Designing an antibody Fv against the VirB7 lipoprotein

This site on VirB7, a putative lipoprotein of a bacterial type IV secretion system, poses a problem of mixed chemistry. It consists mostly of β-strands, on which greasy side chains lie among hydroxyls, amides and charges. A binder has to cover the former without paying too much to strip water from the latter. All structures here, and all verdicts on whether a swap strengthens, weakens or preserves binding, come from computation rather than measurement.

Target sequence: MKKRYLIITVLILLLSGCNKVTKENYDKIESGMSYNEVVEVLGKPKGCSETLGISNCEWKNDDAMIAITFISNQVTIAVAHGLK

Starting Fv: VH: EVQLQESGPSLVKPSQTLSLTCSVTGDSKKSNDWSWIRKFPGNKLEYMGYIIQNGRTSYHPSLKSRISITRDTSKNQYYLQLNSVTTEDTATYYCARLIIDYWGQGTSVTVSS VL: DIVLTQSPATLSVTPGDSVSLSCRASQSVRFSLHWYQQKSHESPRLLIKYSSFRASGIPSRFSGSGSGTDFTLSINSVETEDFGMYFCQQINSNPFTFGGGTKLEIK

Co-folded model of the target and the binder:
């Protein structure tokens, strides 16, 4: 009983994360948020470039894009294009 | 509003150490991430390095052996030290916020004997 | 190092003309490209961040576009105060680098 409930819960979570690159989710991003807090809202980024203390990450889906610069694991710059 | 002012010598002899100060006024408590940039004769810009809020630094590889960027947060000051200068280090030096939305006025430094 | 090549080196125009300035990166910088203006005897000023987003206080006649390796700064109806140097900068990879600049001058 518990094992089958857990399997169904995991499948639902995977399906519900299909498109998180939206205006609603972008509006939840605030200066000072951590990378992990952003990932909870937007999911994993398509990619990041890393330098000492600076991460430039991109989320992209079709024509929608969100770009976030983290300095010392804090959102410092967030920009977006094509959000619905 | 954040304002930045560079200060230091305008003339330095070859082989000496160039030392510059960036004094920050305004809301410096929100940002501790600062850069040094220089502009050579002929309008070439070089990003020299930066310091972030935990005190860690990143330097341009060509400068790494002779550059130091430090700070004194109690004075809201950031420092550039460049050792063993040559005439090739003649430039206008700027401090700026790491994202370079605020630049200082710039200070002109000539390296000449 | 990522090399940014700006073209043309000099652009001579009459006020009222519309112009485009090019910045090409030697490898992808995604959207991590900024544009700066520097007038004579002034410090550089941020115009465009992340390829296409105007910085605070920048007139709407300035716009940017592009991603990856090819970027454009456009100035619609150049005004007399727009003459000066324009630089692109990438912050995708260390060391951060600038382009060689485009001089916008009066014809």

Binder residues carry H: for the heavy chain or L: for the light, and target residues have no prefix. Numbering is sequential along each chain. Each round starts from the incumbent, the best design so far.

Round 1. From what the model says, H:I99P likely has little effect on binding. The isoleucine in CDR-H3 rests on I77, while proline reaches I71, T76 and I77, and H:I52 picks up G53. Either nonpolar side chain seems to suit this patch, and the extra contacts bring no clear benefit. The incumbent stays.

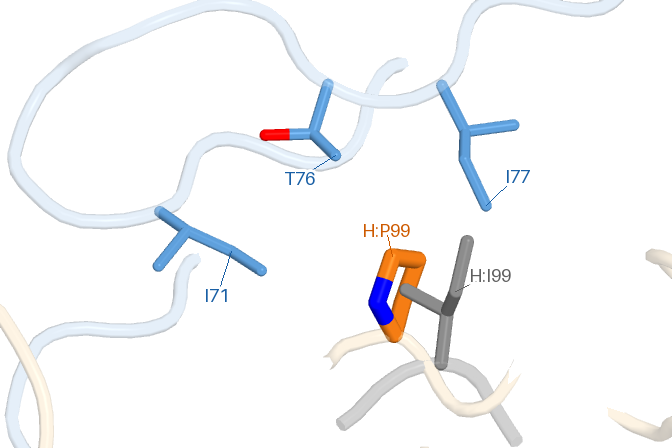
H:I99P beside I71, T76 and I77, with the old side chain gray, the new one orange and target residues blue. Each close-up shows one of several predicted models, with close polar atoms joined by dashes; only those that persist from model to model count as bonds in the text.

Round 2. The L:R30L variant is predicted to associate with the target about as readily as the incumbent. The CDR-L1 arginine only grazes G47, C48, S49, N56 and E58. Leucine makes no lasting contact, while L:N94 gains a hydrogen bond to T51. Although the arginine lies near the acidic E58, its charge appears to contribute little. The swap is not kept.

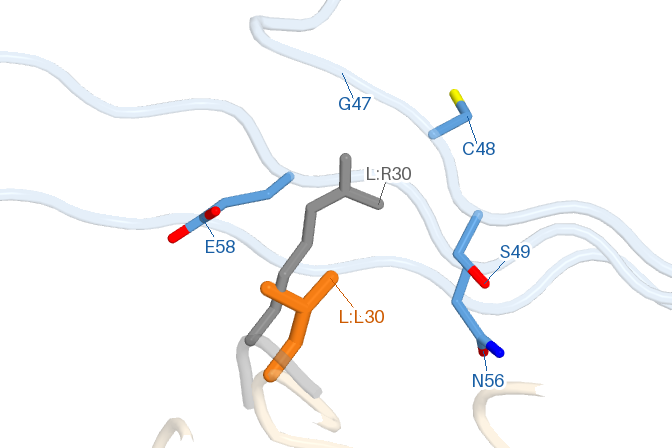
L:R30L with G47, C48, S49, N56 and E58.

Round 3. The complex with H:Y50F/H:I52A/L:S32G/L:F53Y is predicted to be far weaker than the incumbent's. In the incumbent, H:Y50 of CDR-H2 hydrogen-bonds to T51 and the L52 backbone and leans on I54, while L:F53 of CDR-L2 covers V79 and A80. The other two positions make only glancing contact. Losing the tyrosine hydroxyl is a plausible cost, but the variant cannot be placed reliably, so the cause stays open. The set is dropped.

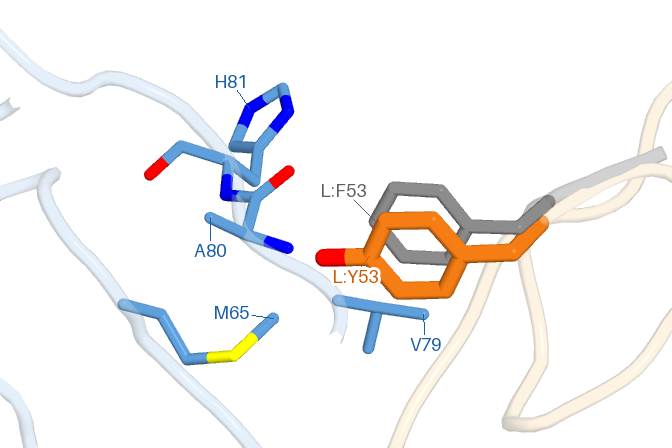
L:F53Y, laid onto the earlier design's pose, with M65, V79, A80 and H81.

Round 4. According to the model, H:D33G/H:Y50R/H:T57N/L:F31E likely diminishes binding greatly, and the incumbent stands. The swaps remove the H:D33 side chain from I71, put a charge where H:Y50 meets I54, and replace L:F31, which lies against E58 and M65. H:T57 merely brushes L52. A glutamate near E58 could be repelled, but with no trustworthy pose that remains a guess.

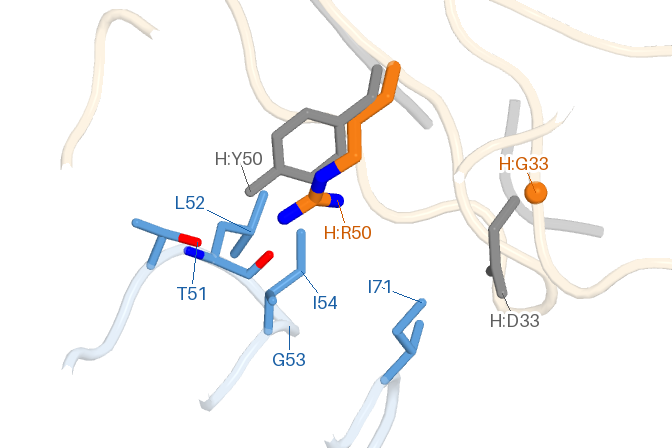
H:Y50R/H:D33G, laid onto the earlier design's pose, with T51, L52, G53, I54 and I71.

Round 5. With L:F31Y, the Fv is expected to associate about as readily as the incumbent. Tyrosine keeps this CDR-L1 ring against E58 but gives up M65. The position apparently has room for a hydroxyl without any reward for it, and the phenylalanine stays.

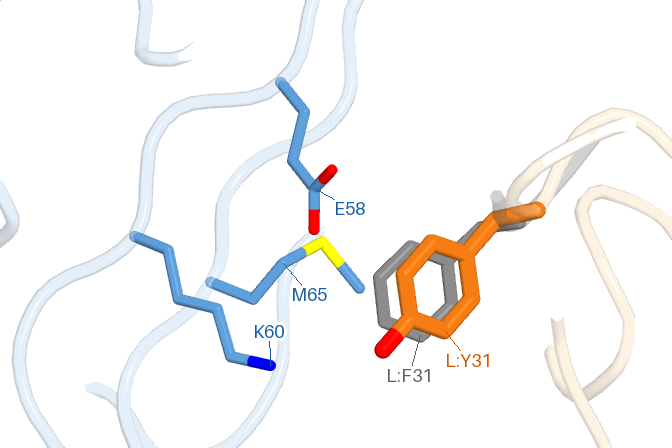
L:F31Y with E58, K60 and M65.

Round 6. The H:Y50S/L:F31L/L:S32H/L:F53W variant is predicted to bind far less tightly and is discarded. It removes the rings that meet I54 and the E58/M65 pair, and adds bulk beside N56 and over V79 and A80. Lost coverage and crowding are both possible, but no dependable pose emerges to distinguish them.

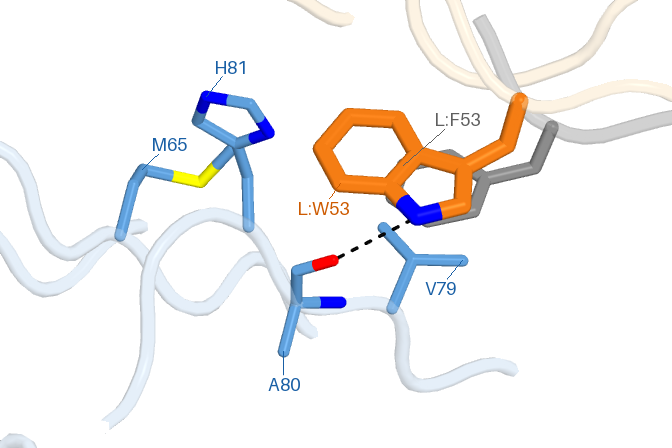
L:F53W with M65, V79, A80 and H81.

Round 7. From what the model says, L:Y50F likely enhances binding, and the variant becomes the incumbent. This CDR-L2 tyrosine hydrogen-bonds to N56 and T69 and lies over A67, I77 and V79. Phenylalanine gives up the bonds and A67 but holds I77 and V79, while H:Y50 gains contact with L52 and H:I99 with T76. A buried hydroxyl must repay the cost of leaving water, and one reading is that this one does not, despite having partners.

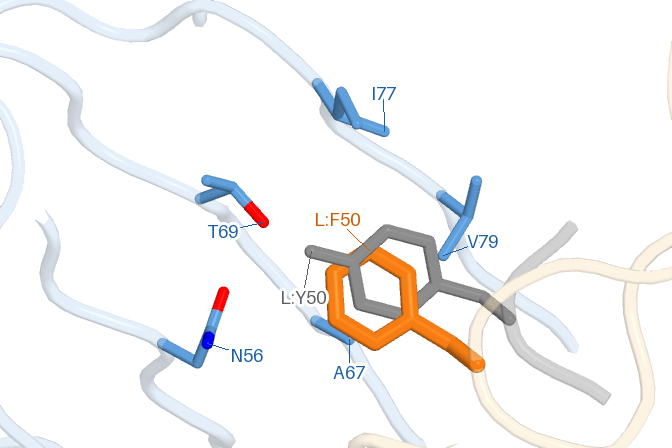
L:Y50F with N56, A67, T69, I77 and V79.

Round 8. The H:Y50K/H:L98F/L:N92H/L:N94S variant is expected to associate far less readily than the incumbent, which stays. Lysine replaces the tyrosine that grips L52 and I54, and a larger ring replaces the CDR-H3 leucine against I54 and I71. In CDR-L3, the asparagines that bond to S49 and touch T51 both go. A charge among aliphatic groups could be costly, but the model finds no convincing placement, and no single swap can be blamed.

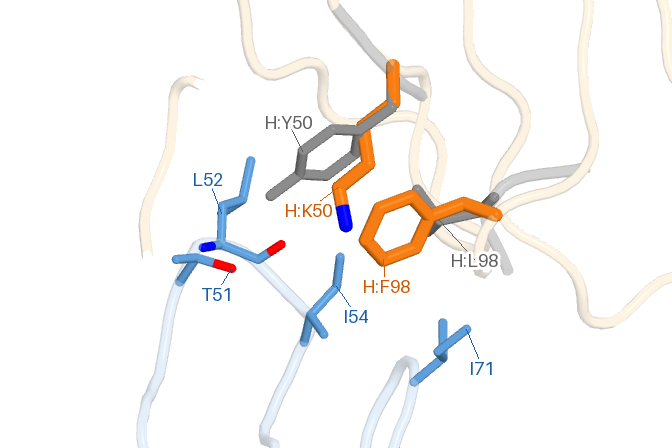
H:Y50K/H:L98F, laid onto the earlier design's pose, with T51, L52, I54 and I71.

Round 9. The complex with L:K49I is predicted to be tighter than the incumbent's, and the swap is carried forward. This framework position only skims I77 and V79 with either side chain. Meanwhile L:F50 loses I77 and L:N92 loses its bond to S49, so the contacts do not explain the gain. Removing a charge from the rim of a hydrophobic patch may be what helps.

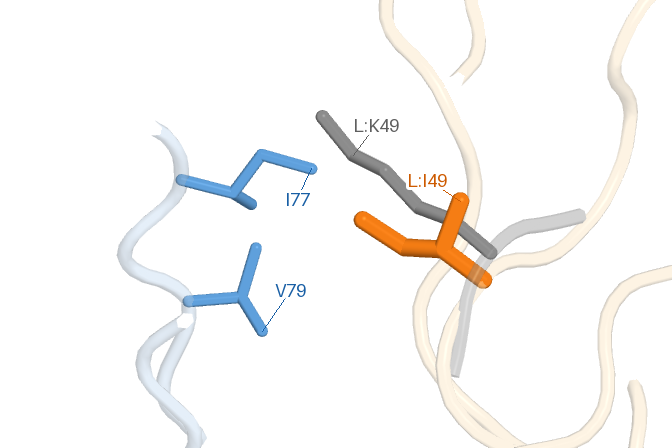
L:K49I with I77 and V79.

Round 10. In the model, H:R56E/H:I100L/L:I91F/L:N94H likely enhances binding, and all four swaps enter the incumbent. In CDR-L3, L:F91 retains the backbone hydrogen bond to N56 and now lays a ring against I54 and N56, while L:H94 eases away from T51. H:56 touches L52 with either charge, and H:100 remains without a stable contact. Elsewhere, H:Q53 gains a bond to Q74, L:F50 regains I77, and L:S52 loses a bond to H81. The new ring is an attractive explanation, but this round alone cannot assign credit.

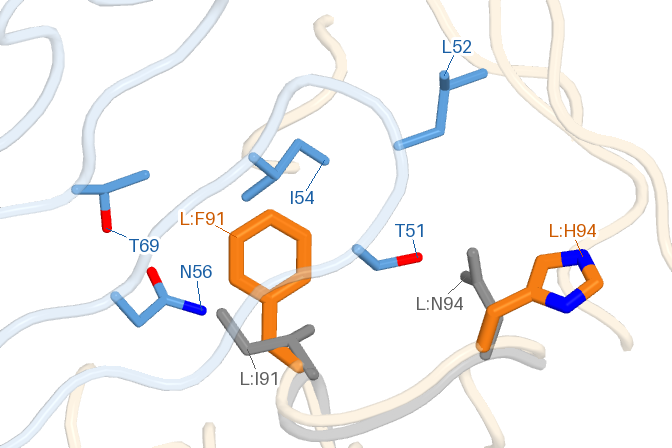
L:I91F/L:N94H with T51, L52, I54, N56 and T69.

Round 11. The H:D33F/L:F31K/L:S32A/L:F53V variant is predicted to associate far less readily and is set aside. In the incumbent, L:F31 now spans N56, C57, E58, M65 and A67, and L:F53 covers M65, V79, A80 and H81. Lysine trades its share for a salt bridge to E58, close to the like charge of K60, and valine scarcely reaches the target. L:A32, like the serine, hardly engages N56. The pose shifts: H:F33 meets T76 instead of I71, and H:Y50 loses I54 and its bond to L52. The new polar contacts, including one from H:E56 to S72, seem a poor exchange for broad aromatic coverage.

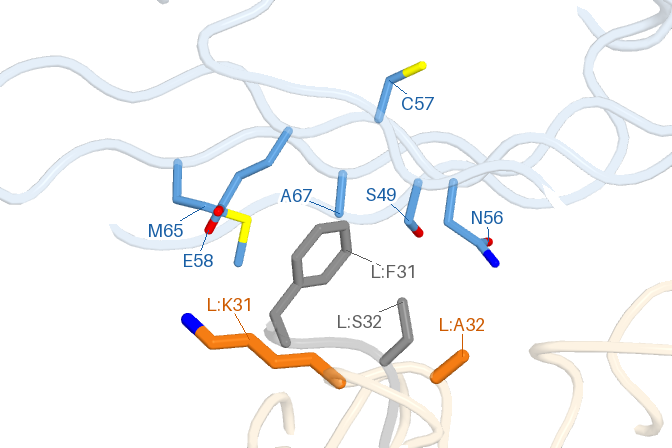
L:F31K/L:S32A with S49, N56, C57, E58, M65 and A67.

Round 12. The complex with H:D33Q/H:Y50L/L:F53Y/L:H94T is predicted to be much weaker, so the incumbent holds. H:Q33 keeps I71, L:T94 gains a hydrogen bond to T51, and H:I52 settles against L52 and I54. However, H:L50 loses both I54 and the bond to the L52 backbone, and L:Y53 loses M65. The H:Q53 bond to Q74 and the L:F91 ring's contact with N56 also go. Suspicion again falls on H:50 and L:53, though neither is tested alone.

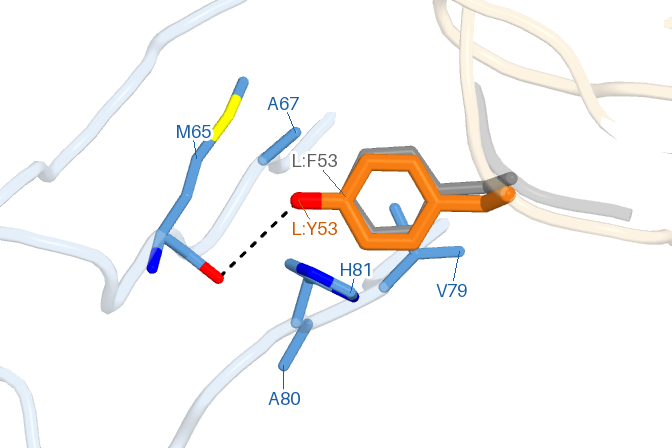
L:F53Y with M65, A67, V79, A80 and H81.

Round 13. From what the model says, L:F91L likely diminishes binding, and the phenylalanine is retained. Leucine preserves the backbone bond to N56 but loses the side-chain contact with I54 and N56. H:Q53 also lets go of Q74, and L:F50 of I77. This single swap supports the reading of round 10: the ring seems to fill a space that neither leucine nor isoleucine covers.

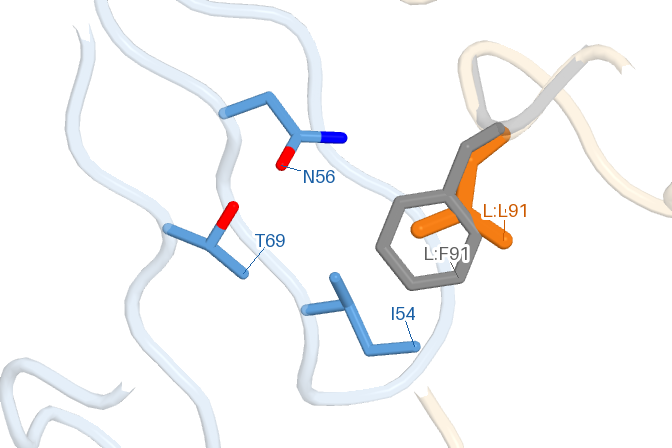
L:F91L with I54, N56 and T69.

Round 14. The H:S58N variant is expected to associate about as readily as the incumbent and is not adopted. Both CDR-H2 side chains touch L52, and asparagine adds a hydrogen bond to T51. That bond may simply replace one to water, leaving little net gain.

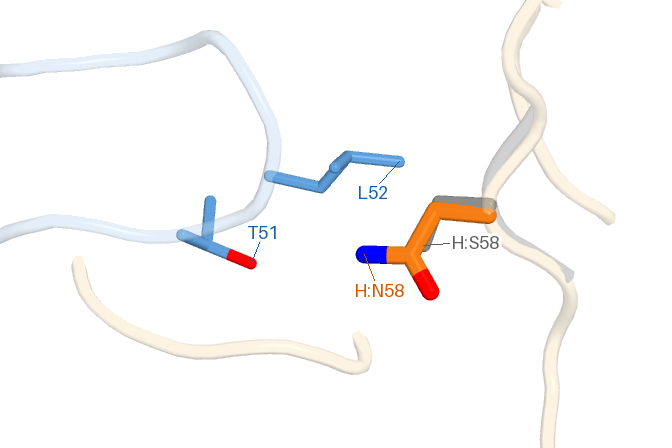
H:S58N with T51 and L52.

Round 15. The H:S58N/H:L98H/H:I99F/L:F53V variant is predicted to bind far less tightly and is rejected. H:N58 still touches L52, H:H98 still meets I54 and I71, and H:F99 adds T69 and I71 to T76 and I77. L:V53 keeps only V79, L:F31 loses N56 and C57, and the bond to Q74 disappears. Since H:S58N is neutral alone, likelier costs are the lost ring at L:53, a polar histidine against two isoleucines, or crowding at H:99.

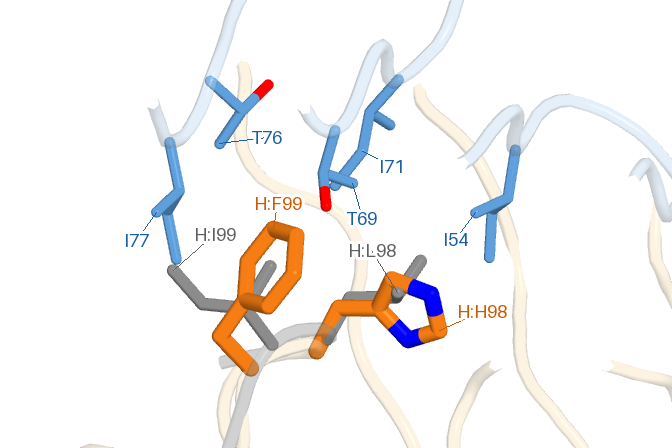
H:I99F/H:L98H with I54, T69, I71, T76 and I77.

The best design is the incumbent from round 10, carrying H:R56E/H:I100L/L:K49I/L:Y50F/L:I91F/L:N94H. It is predicted to bind far better than the start, with a confidently modelled interface.

Final Fv: VH: EVQLQESGPSLVKPSQTLSLTCSVTGDSKKSNDWSWIRKFPGNKLEYMGYIIQNGETSYHPSLKSRISITRDTSKNQYYLQLNSVTTEDTATYYCARLILDYWGQGTSVTVSS VL: DIVLTQSPATLSVTPGDSVSLSCRASQSVRFSLHWYQQKSHESPRLLIIFSSFRASGIPSRFSGSGSGTDFTLSINSVETEDFGMYFCQQFNSHPFTFGGGTKLEIK

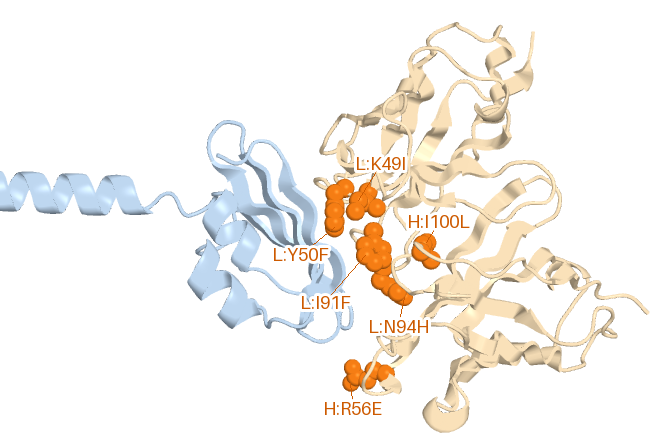
The whole final complex, with the target pale blue, the binder pale orange and side chains that differ from the start as orange spheres.

The predictions favor broad nonpolar coverage of this target, held by a few hydrogen bonds. The firmest evidence comes from single swaps: phenylalanine over leucine at L:91, against I54 and N56; phenylalanine over tyrosine at L:50, by A67 and I77; and isoleucine over lysine at L:49, beside V79. L:31 accepts either phenylalanine or tyrosine near E58, and H:99 either isoleucine or proline on I77.

They also favor keeping H:Y50, which bonds to the L52 backbone and covers I54, and L:F53 over M65, V79, A80 and H81. Every variant that alters either fares far worse, though always alongside other swaps. H:L98 and L:F96 add nonpolar cover around I54, H:D33 meets I71, and further hydrogen bonds join the L:91 backbone to N56, L:N92 to S49 and H:Q53 to Q74. The things to avoid, on this computed evidence, are trading the interface rings for smaller or charged side chains, placing polar groups beside I77 and V79, and assuming that an extra hydrogen bond or salt bridge will pay for itself.